The target is an FtsK gamma domain-containing protein from unclassified Hydrogenophilales.

Target sequence: MGIKNPSLQDALEVLLQRQREHGKPVIDYPISLLQRRLRLGYACAVSLMGELKLLGFVRTISETAVQLTFSPTEQDSP

Starting nanobody, numbered sequentially along the chain: EVQLVESGGGLVQPGGSLRLSCAASDYDFSSYLMGWYRQAPGKGREFVAAILVGGRTLYADSVKGRFTISRDNSKNTVYLQMNSLRAEDTAVYYCAAISSRDSSRLYWGQGTQVTVSS

Backbone model:
């Protein structure tokens, strides 16, 4: 294996899993969530979140929360 | 490194359909998250649809139920089937590819114009 860094899809999957766990599209404290689940430093988590916002996958709704702009499809099996 | 070429845009009446294609020039196409975005005049770029590595599809609420994204890895091509088109769907549509390997690398196509007008 070469050097691996968490990708945008890795971050997206973390947010989707949180949505499945909590049953709502709002993710509270998403930077901390990314840091814990992907073992990232703060700057990396902020950068990935910025990319998710730029690409339209999340929308900021408060200083501490984002909302997913979509939901998983029904084709996503457990 | 990856080149993306969109095609299939055009002028169509409201209620009509178009199918966009995006051909990729990379041997490792199946490892990319592929997406479609659009930009109307005077507005920012807006997410439309994505197909992830593994096949999961995501849609913006404004197009869900009307648009379908798909990919054919044997042809290195991603498609956007657009049905029940509305005037507000008028935009330049861009294909995007995001590598899932070492780091997020983002590639954009040149865009194809879709105009929905009577």
């Amino acid at each position: 294996m070469g050097i691996k860094n968490p990708s945008l899809q890795d971050a997206l999957e973390v947010l989707l899993q949180r949505q499945r766990e909590h049953g709502k599209p709002v993710i509270d404290y998403p930077i901390s969530l990314l840091q814990r689940r992907l073992r990232l430093g703060y700057a990396c988590a902020v950068s990935l979140m910025g990319e998710l916002k730029l690409l339209g996958f999340v929308r900021t709704i408060s200083e501490t929360a984002v909302q997913l702009t979509f939901s998983p499809t029904e084709q996503d099996s457990p | 490194e990856v080149q993306l070429v969109e095609s299939g845009g055009g002028l169509v009446q409201p209620g009509g359909s178009l199918r966009l294609s995006c051909a990729a020039s990379d041997y490792d196409f199946s490892s990319y998250l592929m997406g479609w975005y659009r930009q109307a005049p005077g507005k920012g770029r807006e997410f439309v649809a994505a197909i992830l590595v593994g096949g999961r599809t995501l849609y913006a609420d404004s197009v869900k139920g009307r648009f379908t994204i798909s990919r054919d890895n044997s042809k290195n091509t991603v498609y956007l089937q657009m049905n029940s088109l509305r005037a507000e769907d008028t935009a330049v549509y861009y294909c995007a590819a995001i590598s899932s390997r070492d780091s997020s690398r983002l590639y954009w196509g040149q865009g194809t114009q879709v105009t929905v007008s009577s």

All structures and changes in binding described here are computed, and none has been confirmed by measurement.

## Design 1

Leu33→Asn + Arg56→Met + Asp102→Leu is predicted to bind about as well as the starting nanobody, which is retained. In CDR2, Arg56 forms a salt bridge with target Glu13 but sits near the like-charged target Arg20; methionine gives up both and rests against target Gln9. Leu102 in CDR3 finds target Leu48, while CDR1 position 33 stays peripheral. Binder Val53 loses hold of target Gln9, so gains and losses may cancel.

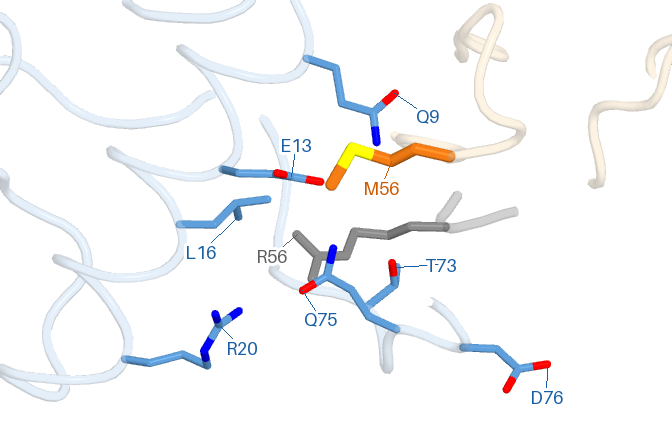
Arg56→Met, with the old side chain gray, the new one orange, and target residues including Gln9, Glu13 and Arg20 blue. Dashes in these pictures mark polar contacts in a single prediction; the text follows the consensus of the predictions, so the two can differ.

## Design 2

Val53→Asn + Thr57→Tyr + Arg101→Leu is predicted to bind less avidly than the start. Tyr57 in CDR2 lies against target Thr73 and Gln75, and Leu101 in CDR3 makes no lasting contact. Asn53 keeps valine's backbone hydrogen bond to target Gln9 but not its packing. Binder Ala50 also leaves target Phe57, and these packing losses may outweigh the tyrosine's gain.

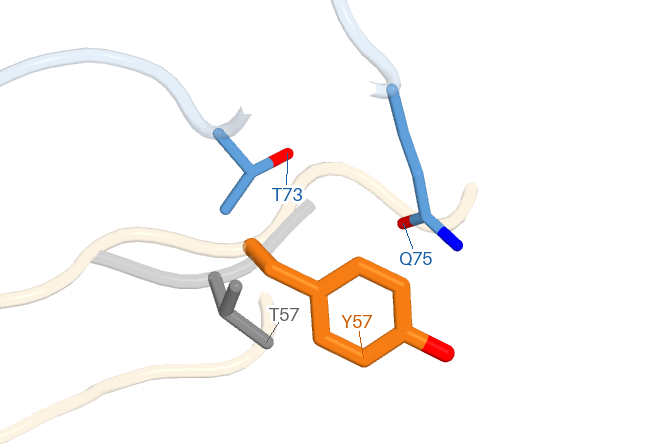
Thr57→Tyr beside target Thr73 and Gln75.

## Design 3

What Gly55→Thr + Leu58→Met + Ser104→Phe does, in the prediction, is reduce binding. Of the original residues, only Leu58 in CDR2 makes a firm contact, with target Phe70. The variant cannot be placed reliably on the target, so the cause stays open.

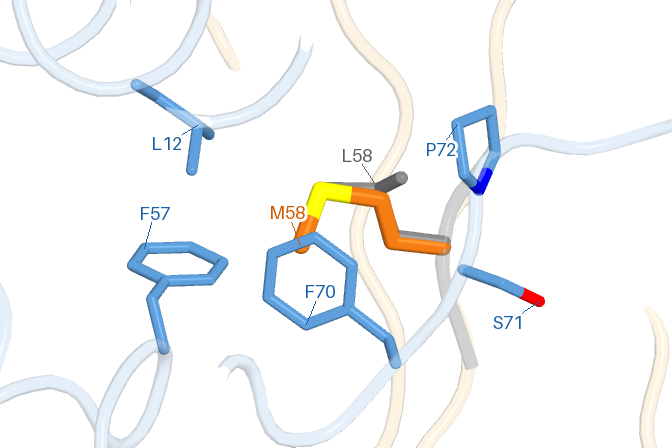
Leu58→Met overlaid on the earlier design's pose, near target Leu12, Phe57 and Phe70.

## Design 4

After Val53→Gln + Arg56→Lys + Ser104→Trp, the modelled interface is plausibly less stable. Lys56 reproduces arginine's charge interactions, and Trp104 in CDR3 spreads across target Pro6, Ser7, Leu8, Leu48 and Glu51, so added contact is evidently not enough. Gln53, like asparagine before it, loses valine's packing against target Gln9, which may contribute.

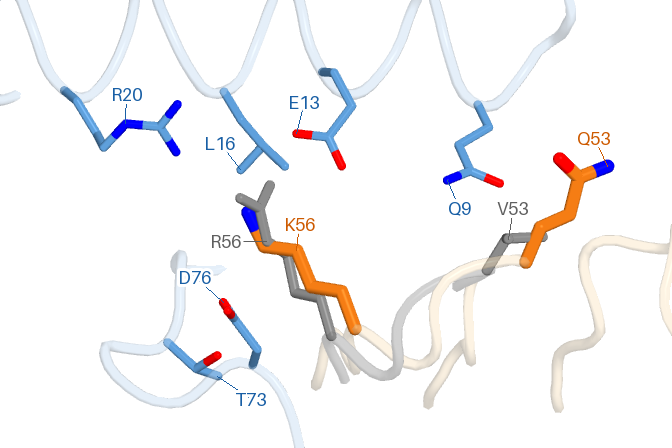
Arg56→Lys and Val53→Gln near target Gln9, Glu13 and Arg20.

## Design 5

With Leu52→Tyr + Ser100→Val + Asp102→Asn, the predicted interaction suffers badly, and no dependable pose emerges. Leu52 in CDR2 normally lies against Gln9 and Leu12 on a target helix, whereas the two CDR3 residues hardly engage. A tyrosine too bulky for that spot is my suspicion, though it is not tested alone.

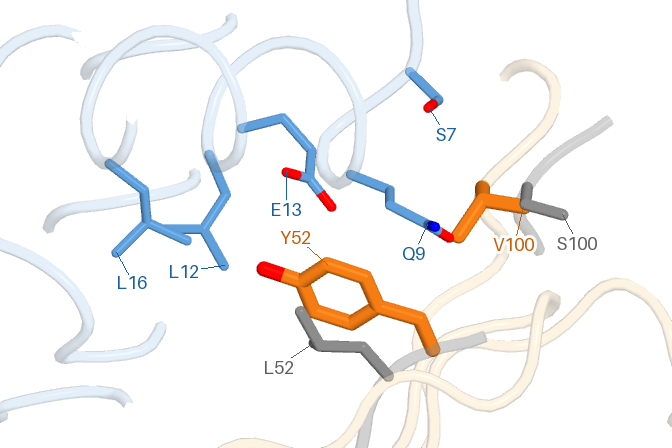
Leu52→Tyr and Ser100→Val with target Ser7, Gln9 and Leu12.

## Design 6

Leu58→Met + Ile98→Tyr + Asp102→Met is computed to bind about as strongly as the start, and is not kept. Met58 reaches beyond target Phe70 to Leu12 and Phe57. Tyr98 in CDR3 preserves isoleucine's contacts with target Leu8 and Leu55 and adds a hydrogen bond to target Glu51, while Met102 stays free. Binder Val53 loses its hydrogen bond to target Gln9, perhaps offsetting those gains.

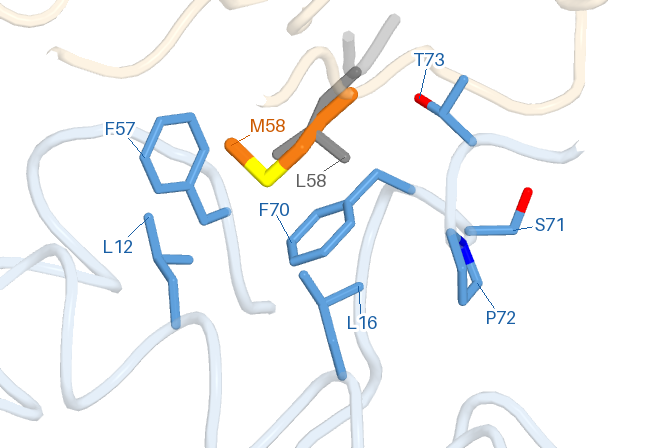
Leu58→Met among target Leu12, Phe57 and Phe70.

## Design 7

The predicted effect of Leu52→Asn + Leu106→Phe is a large drop in target engagement. Both leucines make nonpolar contacts, Leu52 with target Gln9 and Leu12, and Leu106 in CDR3 with target Leu55. Making one polar and the other larger could disturb either site, but without a trustworthy pose I cannot say which.

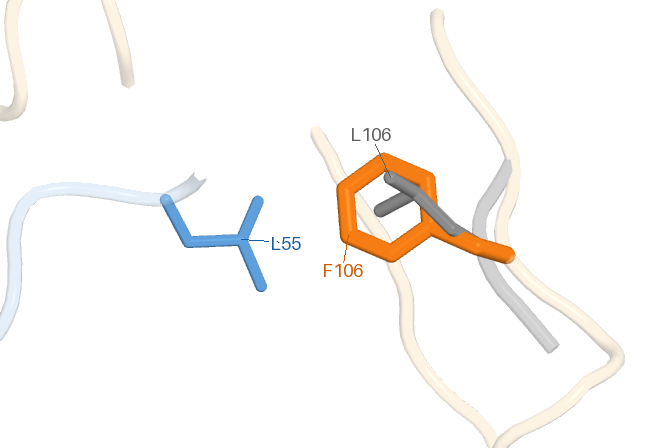
Leu106→Phe overlaid on the earlier design's pose, beside target Leu55.

## Design 8

Thr57→Arg + Ser100→Gln is predicted to bind more avidly than the start, and becomes the best design so far. Ser100 in CDR3 only grazes target Ser7; the longer glutamine both packs against it and hydrogen-bonds to it. Arg57 merely brushes target Thr73, Gln75 and Asp76, although a positive charge should suit this acidic tail. Either mutation could be responsible, and the gain comes despite framework Lys64 losing its hydrogen bond to target Ser71.

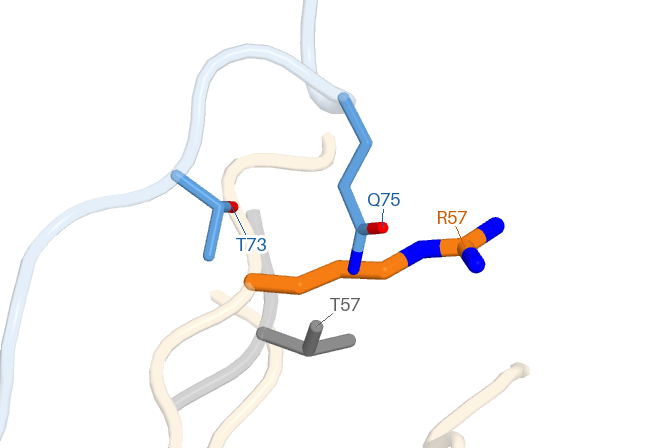
Thr57→Arg beside target Thr73 and Gln75.

## Design 9

Leu58→Trp + Tyr59→Leu sharply reduces predicted binding relative to design 8, leaving no credible pose. In design 8, Leu58 sits among target Leu12, Leu16 and Phe70, and its CDR2 neighbor Tyr59 rests on target Thr73. Tryptophan may be too large for that hydrophobic patch, though the tyrosine is lost at the same time.

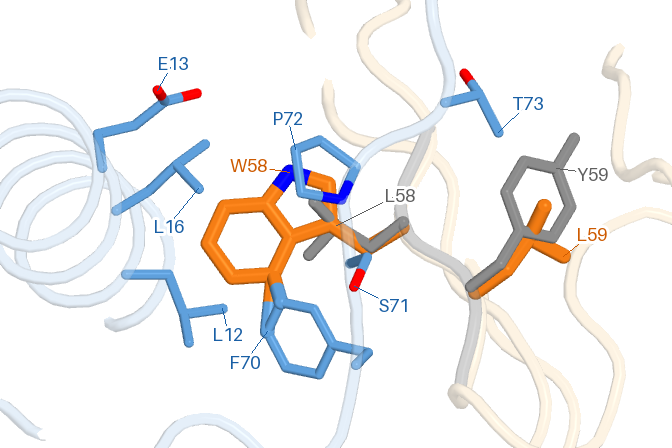
Leu58→Trp and Tyr59→Leu with target Leu12, Leu16, Phe70 and Thr73.

## Design 10

After Arg56→Ile + Gln100→Ser + Arg101→Leu, the modelled interface is about as stable as before, so design 8 stands. Ile56 only skims target Leu16, giving up both the salt bridge to target Glu13 and the proximity to target Arg20. Ser100 loses the hydrogen bond to target Ser7, and position 101 stays out of contact. Either these polar contacts are worth little, or relief from charge repulsion compensates.

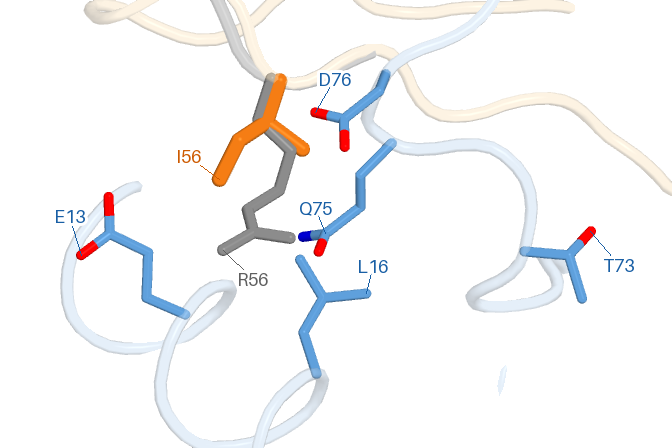
Arg56→Ile near target Glu13 and Leu16.

## Design 11

With Leu58→Ile + Ile98→Tyr, the predicted interaction suffers. Ile58 touches target Phe57 and Phe70 but no longer the helical Leu12 and Leu16, perhaps because branching near the backbone changes its reach. Tyr98 again hydrogen-bonds to target Glu51, this time losing target Leu55. Both mutations give up contacts with target leucines, a plausible reason for the decline.

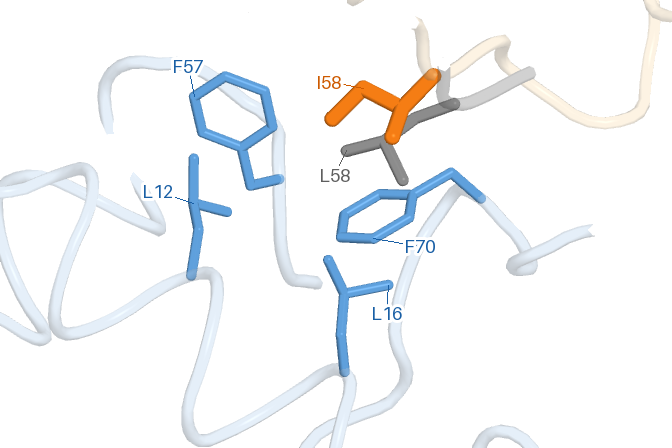
Leu58→Ile among target Leu12, Leu16, Phe57 and Phe70.

## Design 12

Ile98→Val + Ser103→Arg is computed to bind more strongly, and replaces design 8 as the best design so far. Ser103 in CDR3 scarcely reaches the target. Arginine lays its long side chain against target Leu48, hydrogen-bonds to target Ser47 and forms a salt bridge with target Glu51, matching a helix face that is part greasy and part acidic. Val98 keeps target Leu8 but loses Leu55, so arginine is the likelier source of the gain.

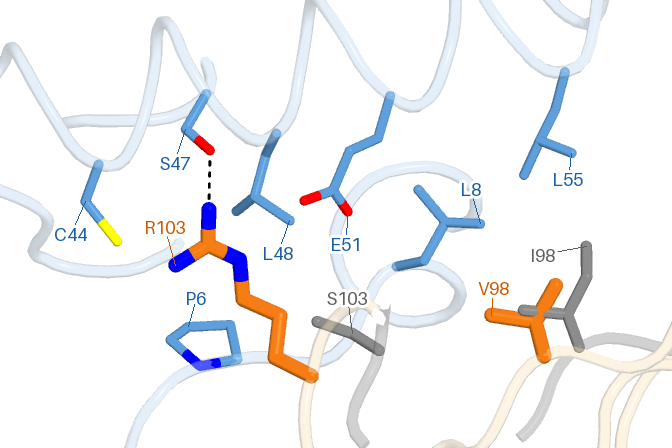
Ser103→Arg and Ile98→Val with target Leu8, Ser47, Leu48, Glu51 and Leu55.

## Design 13

Leu58→Met + Ser104→Pro greatly reduces predicted engagement relative to design 12. Met58 adds target Leu12 and Pro104 picks up target Leu8, but neighboring Arg103 loses its packing on target Leu48 and its salt bridge to target Glu51. Proline restricts the backbone and may pull that arginine out of position; methionine appears tolerated in design 6.

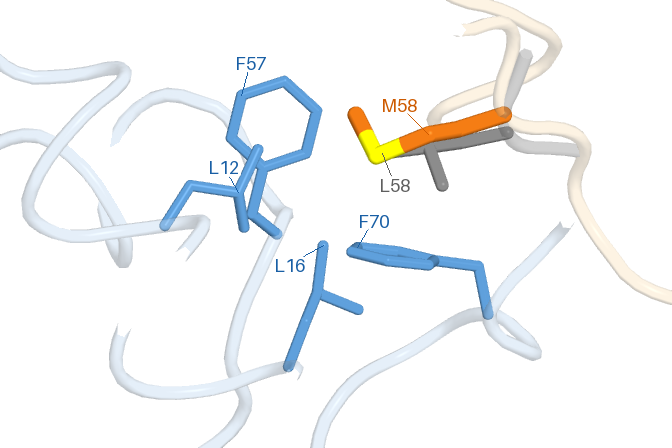
Leu58→Met with target Leu12, Leu16, Phe57 and Phe70.

## Design 14

Leu33→Met + Arg57→Tyr is expected to bind less avidly than the best design so far. Met33 keeps leucine's contact with target Phe57 and adds target Gln9. In design 12, Arg57 forms a salt bridge with target Asp76, whereas tyrosine finds no stable partner. Losing that charge pair is the more obvious explanation.

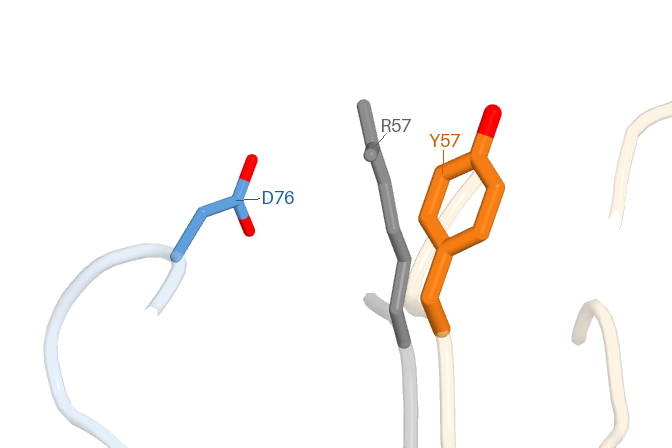
Arg57→Tyr near target Asp76.

## Design 15

What Arg56→Ile + Tyr59→Val + Arg105→Leu does, in the model, is boost binding, and all three mutations are carried forward. Tyr59 had been only loosely engaged; Val59 packs against target Thr73 and makes a backbone-to-backbone hydrogen bond with target Ser71. Framework Asp61 pairs similarly with target Thr69, and binder Leu58 gains target Leu12 and Leu16.

The binder seems to settle along the edge of the target's strand, and valine is well suited to an extended backbone. Neither Ile56 nor CDR3 Leu105 makes steady contact, but removing Arg56 ends its repulsion with target Arg20 along with its salt bridge, so the credit cannot be assigned to one mutation.

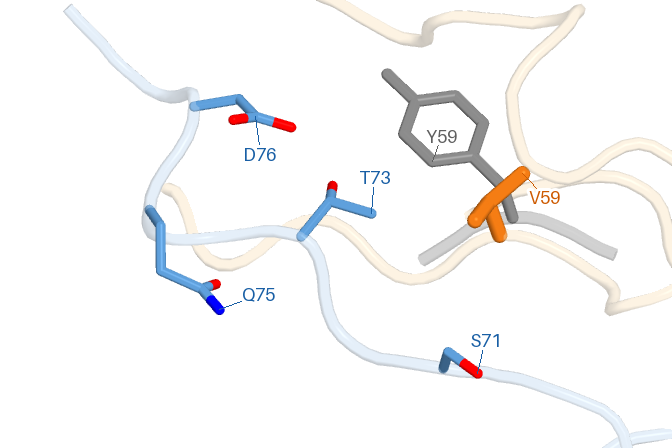
Tyr59→Val beside target Ser71 and Thr73.

## Design 16

After Arg101→Leu + Leu106→Ile, the modelled interface is about as stable as that of design 15, which stays. Position 101 is again out of contact, and Ile106 covers target Leu55 as leucine did. That site appears to accept either aliphatic shape.

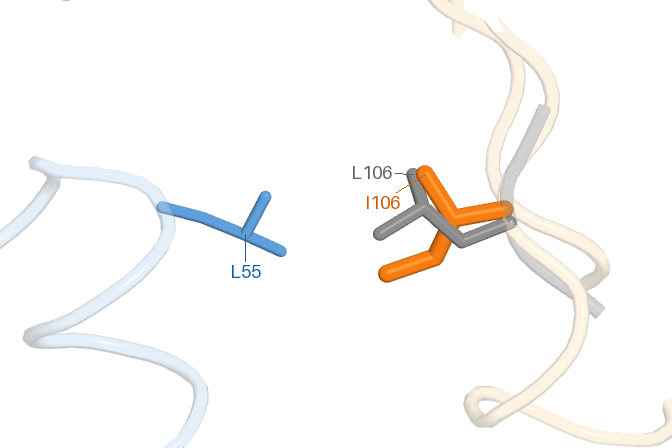
Leu106→Ile against target Leu55.

## Design 17

With Leu58→Ile + Val59→Tyr, the predicted interaction suffers. Tyr59 keeps the backbone bond to target Ser71 and the contact with Thr73, so that pairing does not require valine. Ile58 retains target Leu16, Phe57 and Phe70 but loses Leu12 and Pro72, while binder Phe47, Ala50 and Asp61 each shed a contact. As in design 11, isoleucine seems to fill the patch less well.

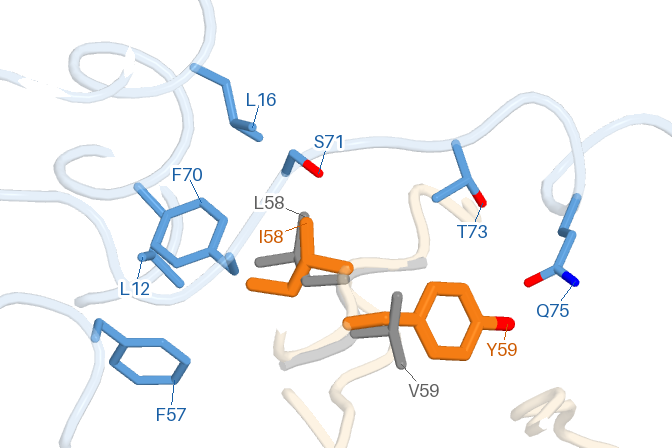
Leu58→Ile and Val59→Tyr with target Leu12, Phe57, Phe70, Ser71 and Thr73.

## Design 18

Leu52→Thr + Arg57→Met is computed to bind more weakly than design 15. Thr52 still touches target Gln9, and Met57 keeps the backbone pairing with target Thr73, exchanging another hydrogen bond to it for packing. The contacts explain little here, though a smaller residue at 52 or the lost charge near the acidic tail could matter.

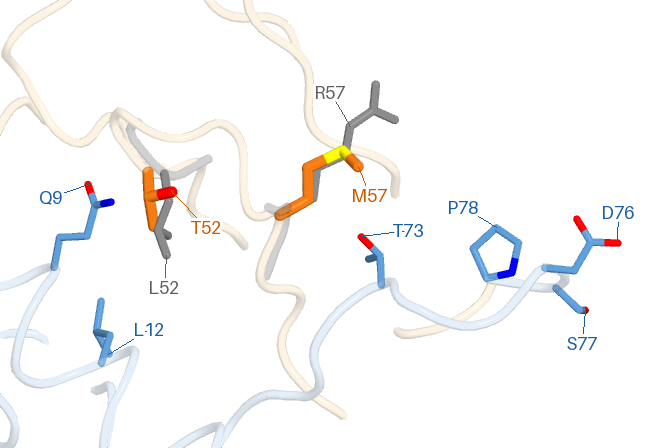
Arg57→Met and Leu52→Thr with target Gln9, Leu12, Thr73 and Asp76.

## Design 19

Val53→Ser + Ile56→Tyr reduces predicted engagement relative to design 15. Ser53 adds a hydrogen bond to target Gln9, and Tyr56 reaches target Leu16, Pro72 and Asp76. Meanwhile binder Leu58 loses target Leu12 and Leu16, so the tyrosine may be competing with a better-placed neighbor.

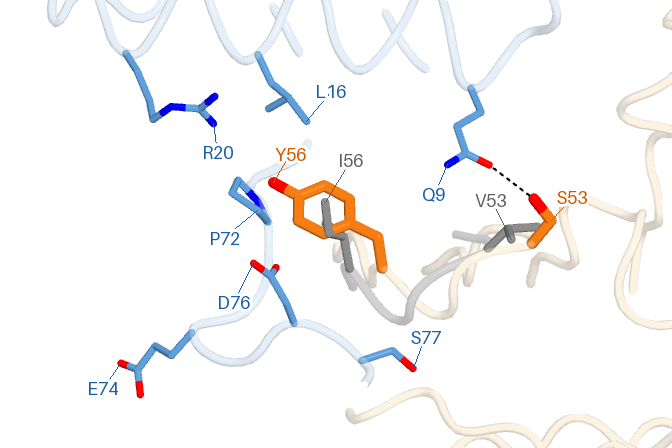
Ile56→Tyr and Val53→Ser with target Gln9, Leu16, Pro72 and Asp76.

## What the predictions favor

The best design overall is design 15, carrying Arg56→Ile + Thr57→Arg + Tyr59→Val + Ile98→Val + Ser100→Gln + Ser103→Arg + Arg105→Leu. It is predicted to bind far better than the start, with moderate confidence in the modelled interface.

Final sequence: EVQLVESGGGLVQPGGSLRLSCAASDYDFSSYLMGWYRQAPGKGREFVAAILVGGIRLVADSVKGRFTISRDNSKNTVYLQMNSLRAEDTAVYYCAAVSQRDRSLLYWGQGTQVTVSS

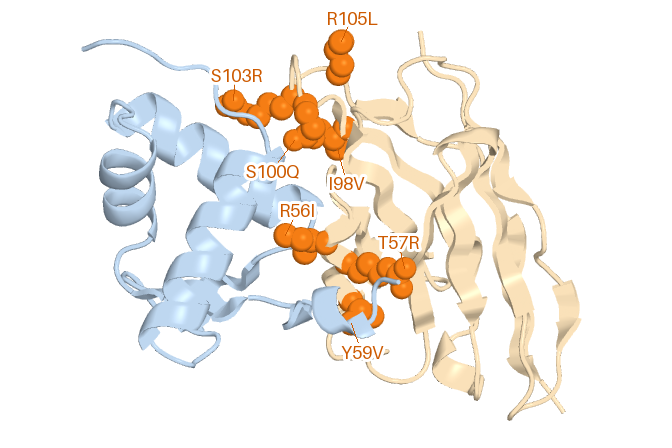
The final complex, with the target pale blue, the binder pale orange and side chains that differ from the start as orange spheres.

The predictions favor a hydrophobic center, with binder Leu58 among target Leu12, Leu16, Phe57, Phe70 and Pro72. Binder Phe47 and Ala50 also cover target Phe57, while Tyr37 and an aliphatic residue at 106 cover target Leu55, and Val98 meets target Leu8. Alongside, the backbones of binder Arg57, Val59 and Asp61 pair with target Thr73, Ser71 and Thr69.

At the rim, the favored side chains are long and polar: arginine at 103 for target Leu48 and Glu51, arginine at 57 near the acidic tail, and possibly glutamine at 100 for target Ser7. Binder position 56 does not need its salt bridge, and 101 stays clear of the target.

Since no mutation is tested alone, the cautions are inferences. Keep binder Leu52 and Val53 beside target Gln9, as every design replacing either is predicted to bind less well. The same holds for isoleucine or tryptophan at 58, tyrosine at 56 or 57, and aromatics or proline at 104. Above all, avoid adding contacts at the expense of those made by binder Leu58 and Arg103.